Scientist: The target is a galactokinase family protein from Bacilli.

Target sequence: MTQHLTTEALRKDFLAVFGQEADQTFFSPGRINLIGEHTDYNGGHVFPAAISLGTYGAARKRDDQVLRFYSANFEDKGIIEVPLADLKFEKEHSWTNYPKGVLQFLQEAGHVIDKGFDFYVYGNIPNGAGLSSSASLELLTGVVAEHLFDLKLDRLDLVKIGKQTENNF

Starting minibinder: DEEAYKRILKAGLKEAMKFHGAKDDSDDYYLFYEDDEDDPDRRILSLIKTFETNEGMIVNVFIQTPIPNQ

Predicted complex (target, then binder):
Amino acid sequence: MTQHLTTEALRKDFLAVFGQEADQTFFSPGRINLIGEHTDYNGGHVFPAAISLGTYGAARKRDDQVLRFYSANFEDKGIIEVPLADLKFEKEHSWTNYPKGVLQFLQEAGHVIDKGFDFYVYGNIPNGAGLSSSASLELLTGVVAEHLFDLKLDRLDLVKIGKQTENNF
Amino acid sequence: DEEAYKRILKAGLKEAMKFHGAKDDSDDYYLFYEDDEDDPDRRILSLIKTFETNEGMIVNVFIQTPIPNQ
Repeated sequence: MTQHLTTEALRKDFLAVFGQEADQTFFSPGRINLIGEHTDYNGGHVFPAAISLGTYGAARKRDDQVLRFYSANFEDKGIIEVPLADLKFEKEHSWTNYPKGVLQFLQEAGHVIDKGFDFYVYGNIPNGAGLSSSASLELLTGVVAEHLFDLKLDRLDLVKIGKQTENNF
Repeated sequence: DEEAYKRILKAGLKEAMKFHGAKDDSDDYYLFYEDDEDDPDRRILSLIKTFETNEGMIVNVFIQTPIPNQ
């Protein structure tokens, strides 16, 4: 079933996993296509499910250079720790290669990301829904980094970084 | 007509902002074009906006539609 998390529930879940309060909560819907091949969408009721499907995030900046990733979709993997100095693709790092790729390309573009952070995610996009869960997570990560590190990102830069991660990481 | 497609994207944005409880309804979104990698006779018109909800969540919406090349 699709679940819509409140800010309070997301913060509670973050606290339970990482033991500290989140700095901020986030949601990034999946990439929404309004018109496929068939034109108009009736009366503005165009995608209640598409608007509500995406990836929730909660994050807290750390004082060291360690990234800690947790996904409620992959509870059995627990917290995955990644050094900020090691943002290479690694098969054993599973789903965290997507946020790692975004962070790497942001640094390559010259943005200052000099500390780690704790990052809790939960995606509610069902398999086969026609929405890209990796794109949702990539955009989410970009917005998280922008907030935690006070980056000056144009919205177009967010899209470009997500595409770079999807295509090149 | 291209302006009609832009109006559809803006309507979709308003729907998403209403659904998520956006704090304000400012018009500070970005529109841009991309090539359609699957169809050279089309472009993709896209809209992206980041906003804060009344509950303090930061939401990032990305909406797109294919349109014909001129």

Colleague: All structures here, and all gains, losses and ties, are computed rather than measured.

Scientist: Suppose the binder acquires p.Thr50Tyr/p.Glu55Leu/p.Val61Gln. Which way would binding move?

Colleague: Sharply downward, in the prediction. Binder Thr50 originally hydrogen-bonds to target Arg155, Val61 rests against target Pro29, and Glu55 grazes target Thr7. The variant has no reliable placement, so the cause is unclear. A variant replaces the parent sequence only by beating it, so all three are dropped.

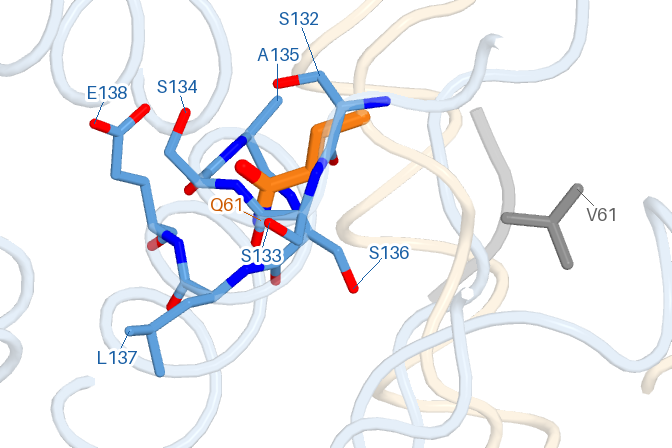
Binder p.Val61Gln overlaid on the earlier pose near target Ser132 to Glu138, with the old side chain gray, the new orange and the target blue. Dashes in these pictures mark polar contacts in a single prediction; the text goes by what most predictions agree on, which may be fewer bonds.

Scientist: What would you anticipate from p.Ile8Val/p.Glu15Leu/p.Pro66Asp?

Colleague: Essentially no predicted change. Leu15, in the binder's first helix, meets target Phe47, where glutamate only brushed nearby residues. Binder positions 8 and 66 remain marginal, and the added hydrophobic contact brings no net benefit.

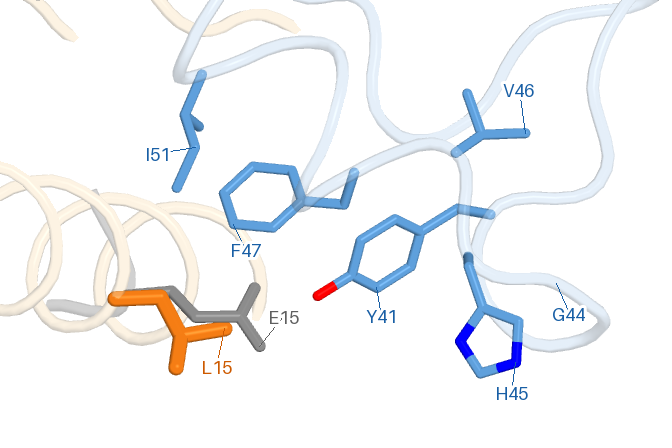
Binder p.Glu15Leu near target His45, Val46 and Phe47.

Scientist: Would p.Tyr5His/p.Ile8Phe/p.Glu15Phe/p.Val61Leu loosen the grip?

Colleague: No, the modelled grip holds level. Binder Phe8 reaches target Leu34, and Phe15 covers target Phe47, Pro48 and Ile51. However, binder Leu61 largely leaves target Pro29, perhaps offsetting that. Binder position 5 makes no lasting contact either way.

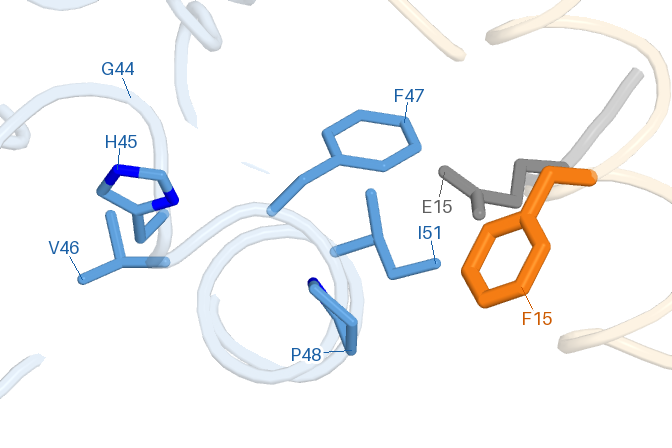
Binder p.Glu15Phe near target Phe47, Pro48 and Ile51.

Scientist: With p.Glu15Leu/p.Ala16Ser/p.Phe19Arg/p.Tyr30Glu, is the complex more or less stable?

Colleague: About equally stable, as computed. Binder Leu15 adds packing, while Ser16 and Arg19 stay against target Ile51, the arginine adding hydrogen bonds to target Ser52 and the Pro48 backbone. Binder Glu30 bonds to target Arg155's backbone but approaches the like-charged Asp154.

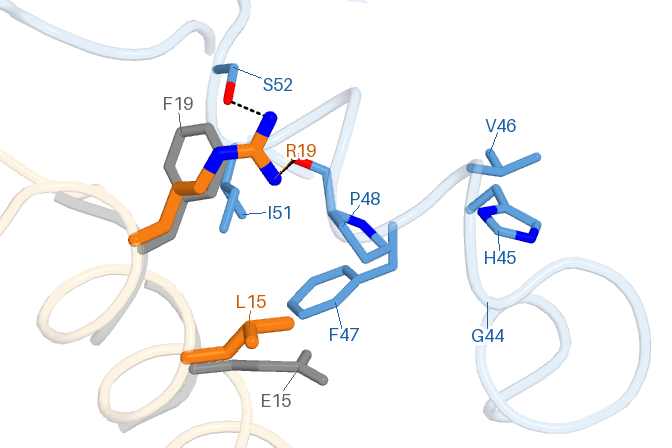
Binder p.Phe19Arg/p.Glu15Leu near target Phe47, Pro48, Ile51 and Ser52.

Scientist: Where would p.Ile8Tyr/p.Phe19Ser/p.Tyr30Gln/p.Gln64Thr take binding?

Colleague: Probably nowhere. Binder Tyr8 spreads across target Leu34, Gly36, Thr39 and Gly44, and Gln30 gains bonds to the target backbone. Against that, the small Ser19 gives up most packing at target Ile51 and Ser52, and Thr64 loses target Asn33. These may cancel.

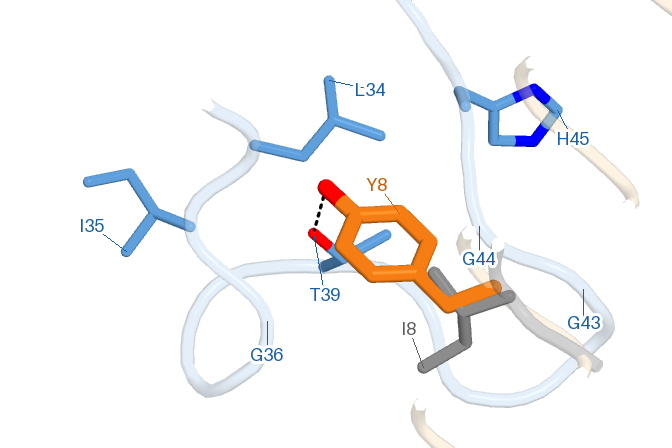
Binder p.Ile8Tyr near target Leu34, Gly36, Thr39 and Gly44.

Scientist: What would you expect of p.Glu15His/p.Met57Gln/p.Asn60Gln/p.Phe62Ile?

Colleague: Much the same predicted binding. Binder Gln57 loses methionine's contacts with target Thr7, Phe27 and Tyr56, and Ile62 loses target Val159. Binder His15 gains target Phe47, and Gln60 bonds to target Arg155. Backbone pairing from the binder's third strand survives, which may explain the tolerance.

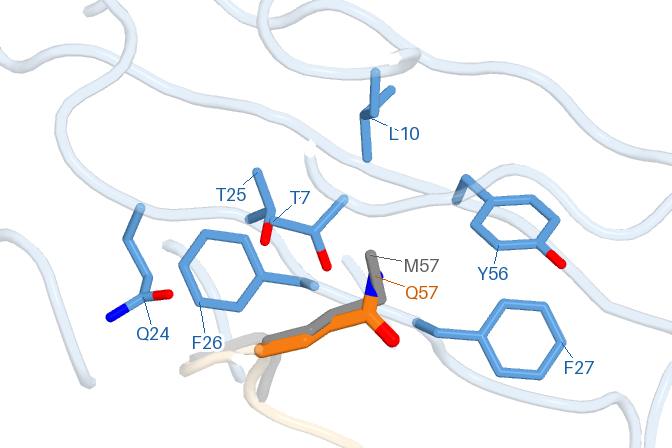
Binder p.Met57Gln near target Thr25, Phe26, Phe27 and Tyr56.

Scientist: Would a p.Gly12Met/p.Ala16Tyr/p.Thr50Gln/p.Val59Gln variant lose grip?

Colleague: Yes, it is predicted to loosen. Binder Met12 gains target Leu34, and Tyr16 gains target Pro29 and Ile32. But binder Gln50 loses the hydrogen bond to target Arg155, and Gln59 leaves Pro29. Threonine's short hydroxyl side chain may suit that arginine, though nothing isolates its effect.

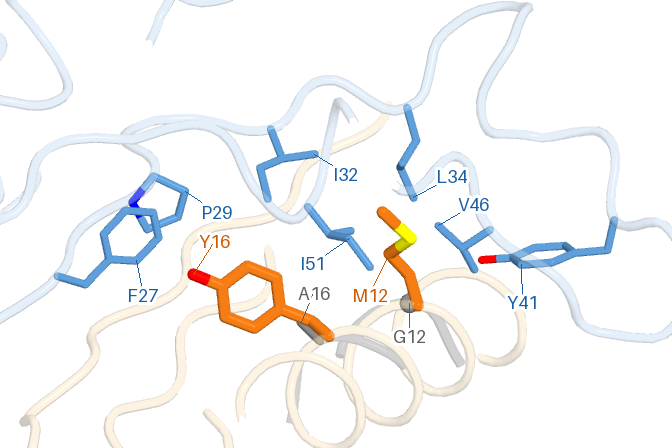
Binder p.Gly12Met/p.Ala16Tyr near target Pro29, Ile32, Leu34 and Ile51.

Scientist: How stable is the complex with p.Ala16Met/p.Phe62Val/p.Ile63Val?

Colleague: About as stable, by prediction. Binder Met16 adds target Pro29. Binder Val62 keeps target Arg31 but loses Leu139, Val159 and the backbone bond to Ile32, while Val63 retains only target Leu34. Binder Glu34 gains a salt bridge to Arg31. The large ring at 62 seems dispensable.

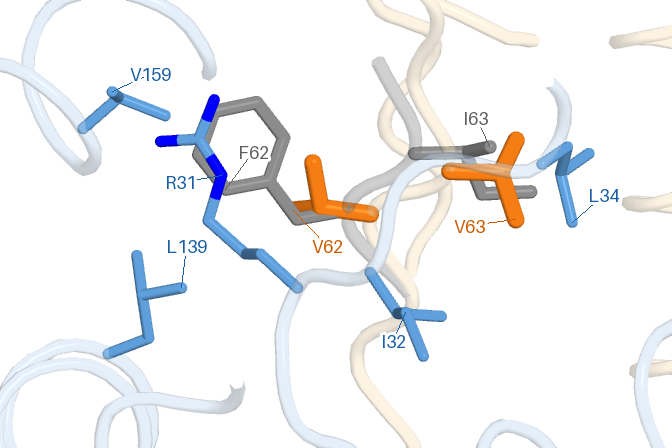
Binder p.Phe62Val/p.Ile63Val near target Arg31, Ile32, Leu34 and Leu139.

Scientist: Which way does binding go with p.Ile58Arg/p.Val59Trp/p.Phe62Met/p.Pro66Arg?

Colleague: Steeply down, most likely. Binder Arg58 keeps its backbone pairing but loses target His147, and Met62 loses target Leu139. Binder Trp59 still touches target Phe27 and Pro29, yet binder His20 loses Phe27, so the bulky ring may crowd the helix. Binder Arg66 scarcely engages.

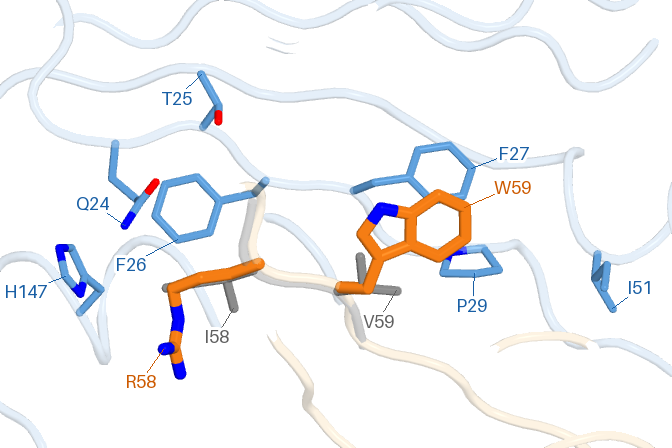
Binder p.Ile58Arg/p.Val59Trp near target Phe26, Phe27, Pro29 and His147.

Scientist: What do you anticipate for p.Tyr5His/p.Ile8Tyr/p.Phe32Leu/p.Val59Gly?

Colleague: A predicted decline. Binder Tyr8 adds packing, Leu32 keeps target Leu156 and Val159, and His5 stays clear. But binder Gly59 nearly abandons target Phe27 and loses Pro29, and its strand neighbours lose packing too. Glycine's flexibility plausibly unsettles the strand.

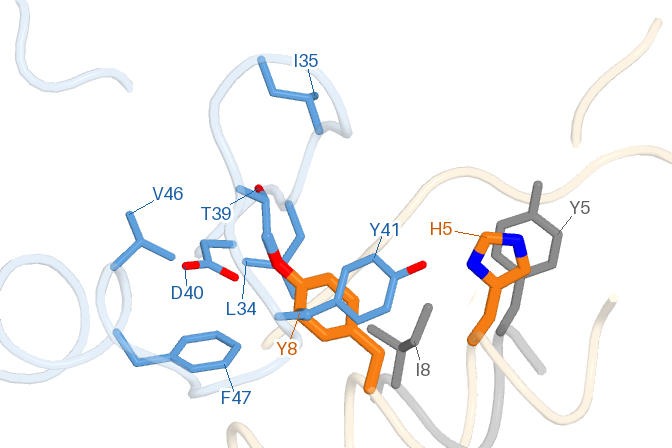
Binder p.Ile8Tyr/p.Tyr5His near target Leu34, Thr39 and Tyr41.

Scientist: Would p.Leu9Arg/p.Phe32Leu/p.Thr50Val/p.Phe62Leu cost any grip?

Colleague: Yes, a great deal, in the prediction. No dependable pose emerges, so contacts cannot explain it. Binder Val50 lacks the hydroxyl for bonding to target Arg155, and Arg9 puts a charge where leucine skimmed target Leu34. Both are only suspects.

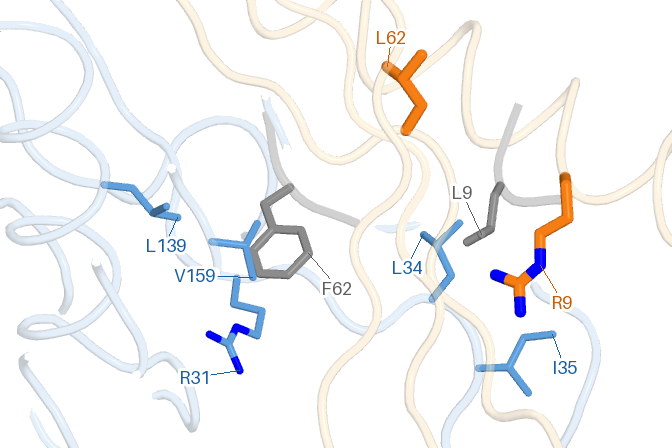
Binder p.Phe62Leu/p.Leu9Arg overlaid on the earlier pose near target Arg31, Leu34 and Leu139.

Scientist: Does p.Ile8Ser/p.Ile58Gln/p.Gln64Ala/p.Pro66Ile make the complex more or less stable?

Colleague: Less stable, as modelled. Binder Gln58 loses target His147, as arginine did, and Ala64 loses target Asn33. Binder Ser8 stays peripheral and Ile66 disengages. Backbone pairing persists, suggesting side chains matter too, perhaps especially isoleucine's hydrophobic fit between target Phe26 and His147.

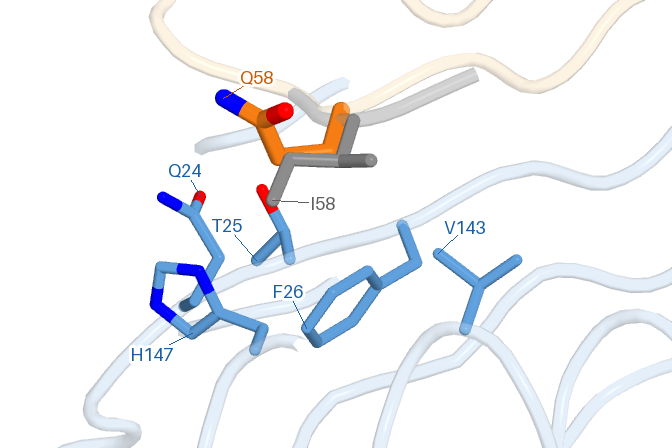
Binder p.Ile58Gln near target Gln24, Phe26 and His147.

Scientist: Where would binding head with p.Glu15Gln/p.Ala16Pro/p.Ile48Leu/p.Glu55His?

Colleague: Far downward, most likely, with no trustworthy pose to interpret. In the parent sequence, Ala16 lies against target Ile51 and Ile48 against target Arg155. Proline cannot donate a backbone hydrogen bond and may break the helix, but that is inference.

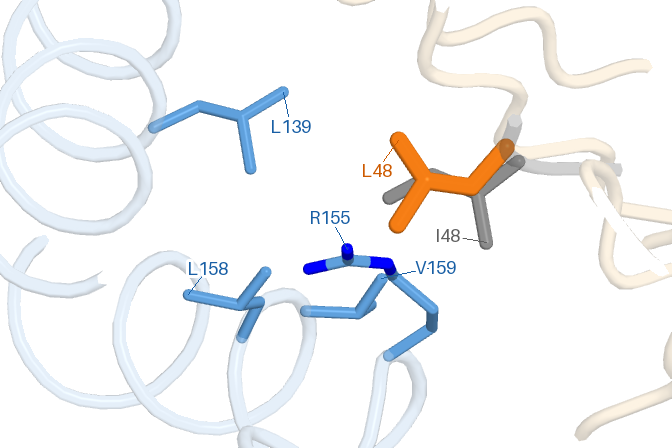
Binder p.Ile48Leu near target Arg155, Leu158 and Val159.

Scientist: What would you expect from p.Tyr30Glu/p.Val59Tyr/p.Val61Trp/p.Gln64Val?

Colleague: A computed decline. Binder Glu30 stays on target Arg155, but Val64 loses target Asn33. Binder Tyr59 and Trp61 both leave target Pro29 for Ile51, while binder Phe19 and His20 shed contacts. Large rings on this strand may again displace the helix.

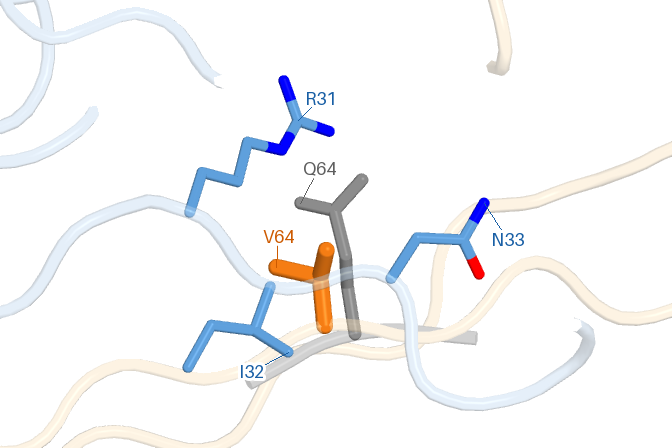
Binder p.Gln64Val near target Arg31, Ile32 and Asn33.

Scientist: Would the grip slacken with p.Ile8Arg/p.Phe19Tyr/p.Tyr30Glu/p.Glu55Asp?

Colleague: No, it is predicted to tighten, and this becomes the parent sequence. In a binder loop, the shorter Asp55 hydrogen-bonds to target Thr7, which glutamate only grazed. Binder Glu30 bonds to the backbone of target Arg155 and Leu156, despite nearby Asp154. Binder Tyr19 preserves the ring's packing, and Arg8 touches lightly. The new hydrogen bonds may help, but no substitution earns sole credit.

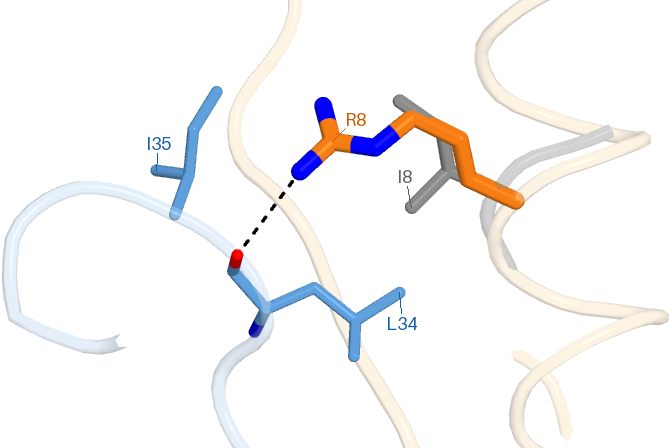
Binder p.Ile8Arg near target Leu34 and Ile35.

Scientist: How would p.Ala16Val/p.His20Leu/p.Phe62Val affect that complex's stability?

Colleague: It is predicted to be more stable, so all three join the parent sequence. Binder Val16 extends from target Ile51 to Ile32 and Val46, a hydrophobic patch suited to valine. Binder Leu20 exchanges target Phe27 and a hydrogen bond for packing against target His4 and Ile51. Binder Val62 loses target Leu139 and Val159 but keeps its backbone pairing, and Glu34 gains a salt bridge to target Arg31. Their shares cannot be separated.

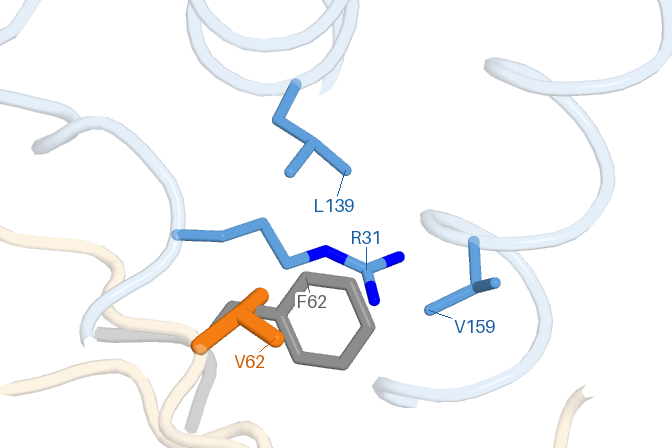
Binder p.Phe62Val near target Arg31, Leu139 and Val159.

Scientist: Which way would p.Glu2Asp/p.Asn60Leu/p.Val62His move binding?

Colleague: Downward, most likely. Binder Leu60 adds target Leu139 and a backbone bond to Ser28, His62 keeps valine's contacts, and Asp2 stays clear. However, binder Glu34 loses its salt bridge to target Arg31, and Arg8 leaves target Gly43.

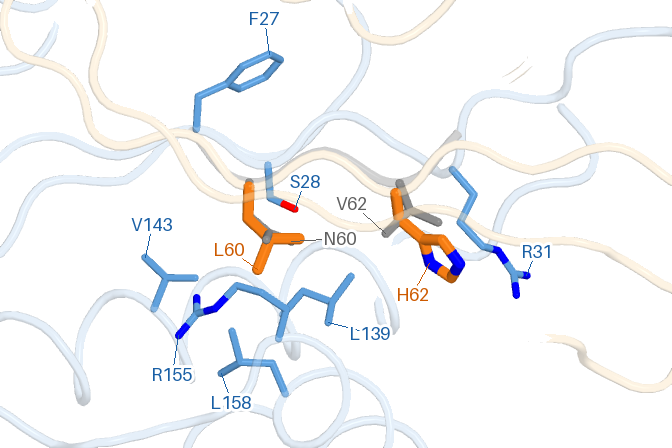
Binder p.Asn60Leu/p.Val62His near target Ser28, Arg31, Leu139 and Val143.

Scientist: And what would you anticipate from p.Asn60Leu/p.Val62His/p.Thr65Val?

Colleague: Another predicted decline. Binder Val65 touches target Leu34 as threonine did, and the same salt bridge and Gly43 contact disappear. The shared substitutions at 60 and 62 are the likely cause, though either or both could be responsible.

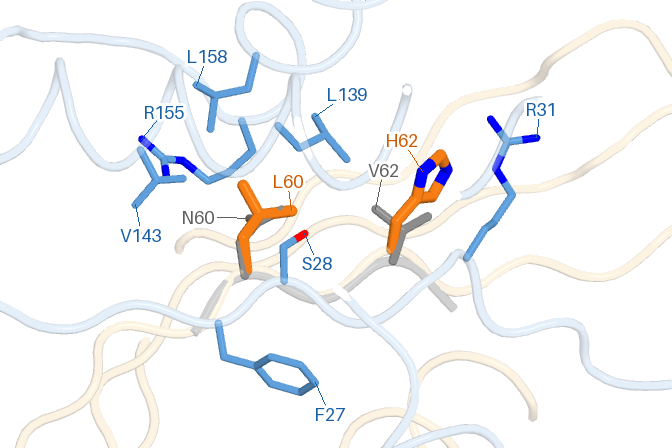
Binder p.Asn60Leu/p.Val62His near target Arg31, Leu139, Val143 and Arg155.

Scientist: Which design is best overall?

Colleague: The one carrying p.Ile8Arg/p.Ala16Val/p.Phe19Tyr/p.His20Leu/p.Tyr30Glu/p.Glu55Asp/p.Phe62Val, predicted to bind far better than the start, with a confidently modelled interface.

Final sequence: DEEAYKRRLKAGLKEVMKYLGAKDDSDDYELFYEDDEDDPDRRILSLIKTFETNDGMIVNVVIQTPIPNQ

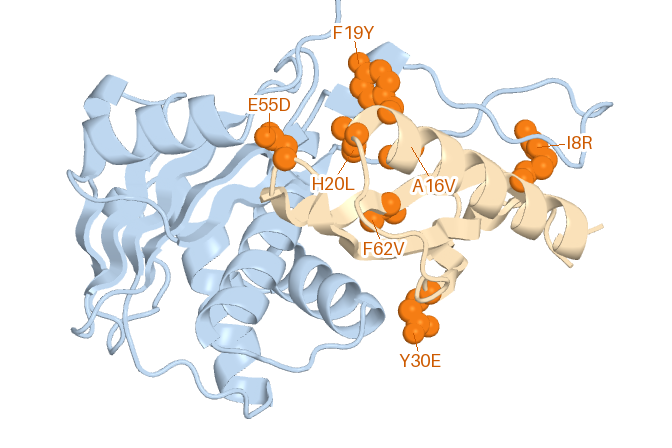
The whole final complex, target pale blue and binder pale orange, with side chains that differ from the start as orange spheres.

Scientist: So what does this target want from a binder?

Colleague: The predictions favor a strand whose backbone pairs with target Thr25, Phe27, Ile32 and Leu34. Along it, they favor hydrophobic Ile58, compact valines at 59, 61 and 62, Asn60, and Gln64 reaching target Asn33.

On the binder's helix, they favor hydrophobic Val16, Tyr19 and Leu20 around target Ile51. The preferred polar partners are binder Thr50 and Glu30 at target Arg155, Asp55 at target Thr7, and Glu34 between target Arg31 and Lys163.

Extra packing at binder positions 8 and 15 brings no evident gain. The predictions discourage proline at 16, replacing Thr50, polar side chains at 58, glycine or large rings at 59, and Leu60 together with His62, though each appears only alongside other substitutions.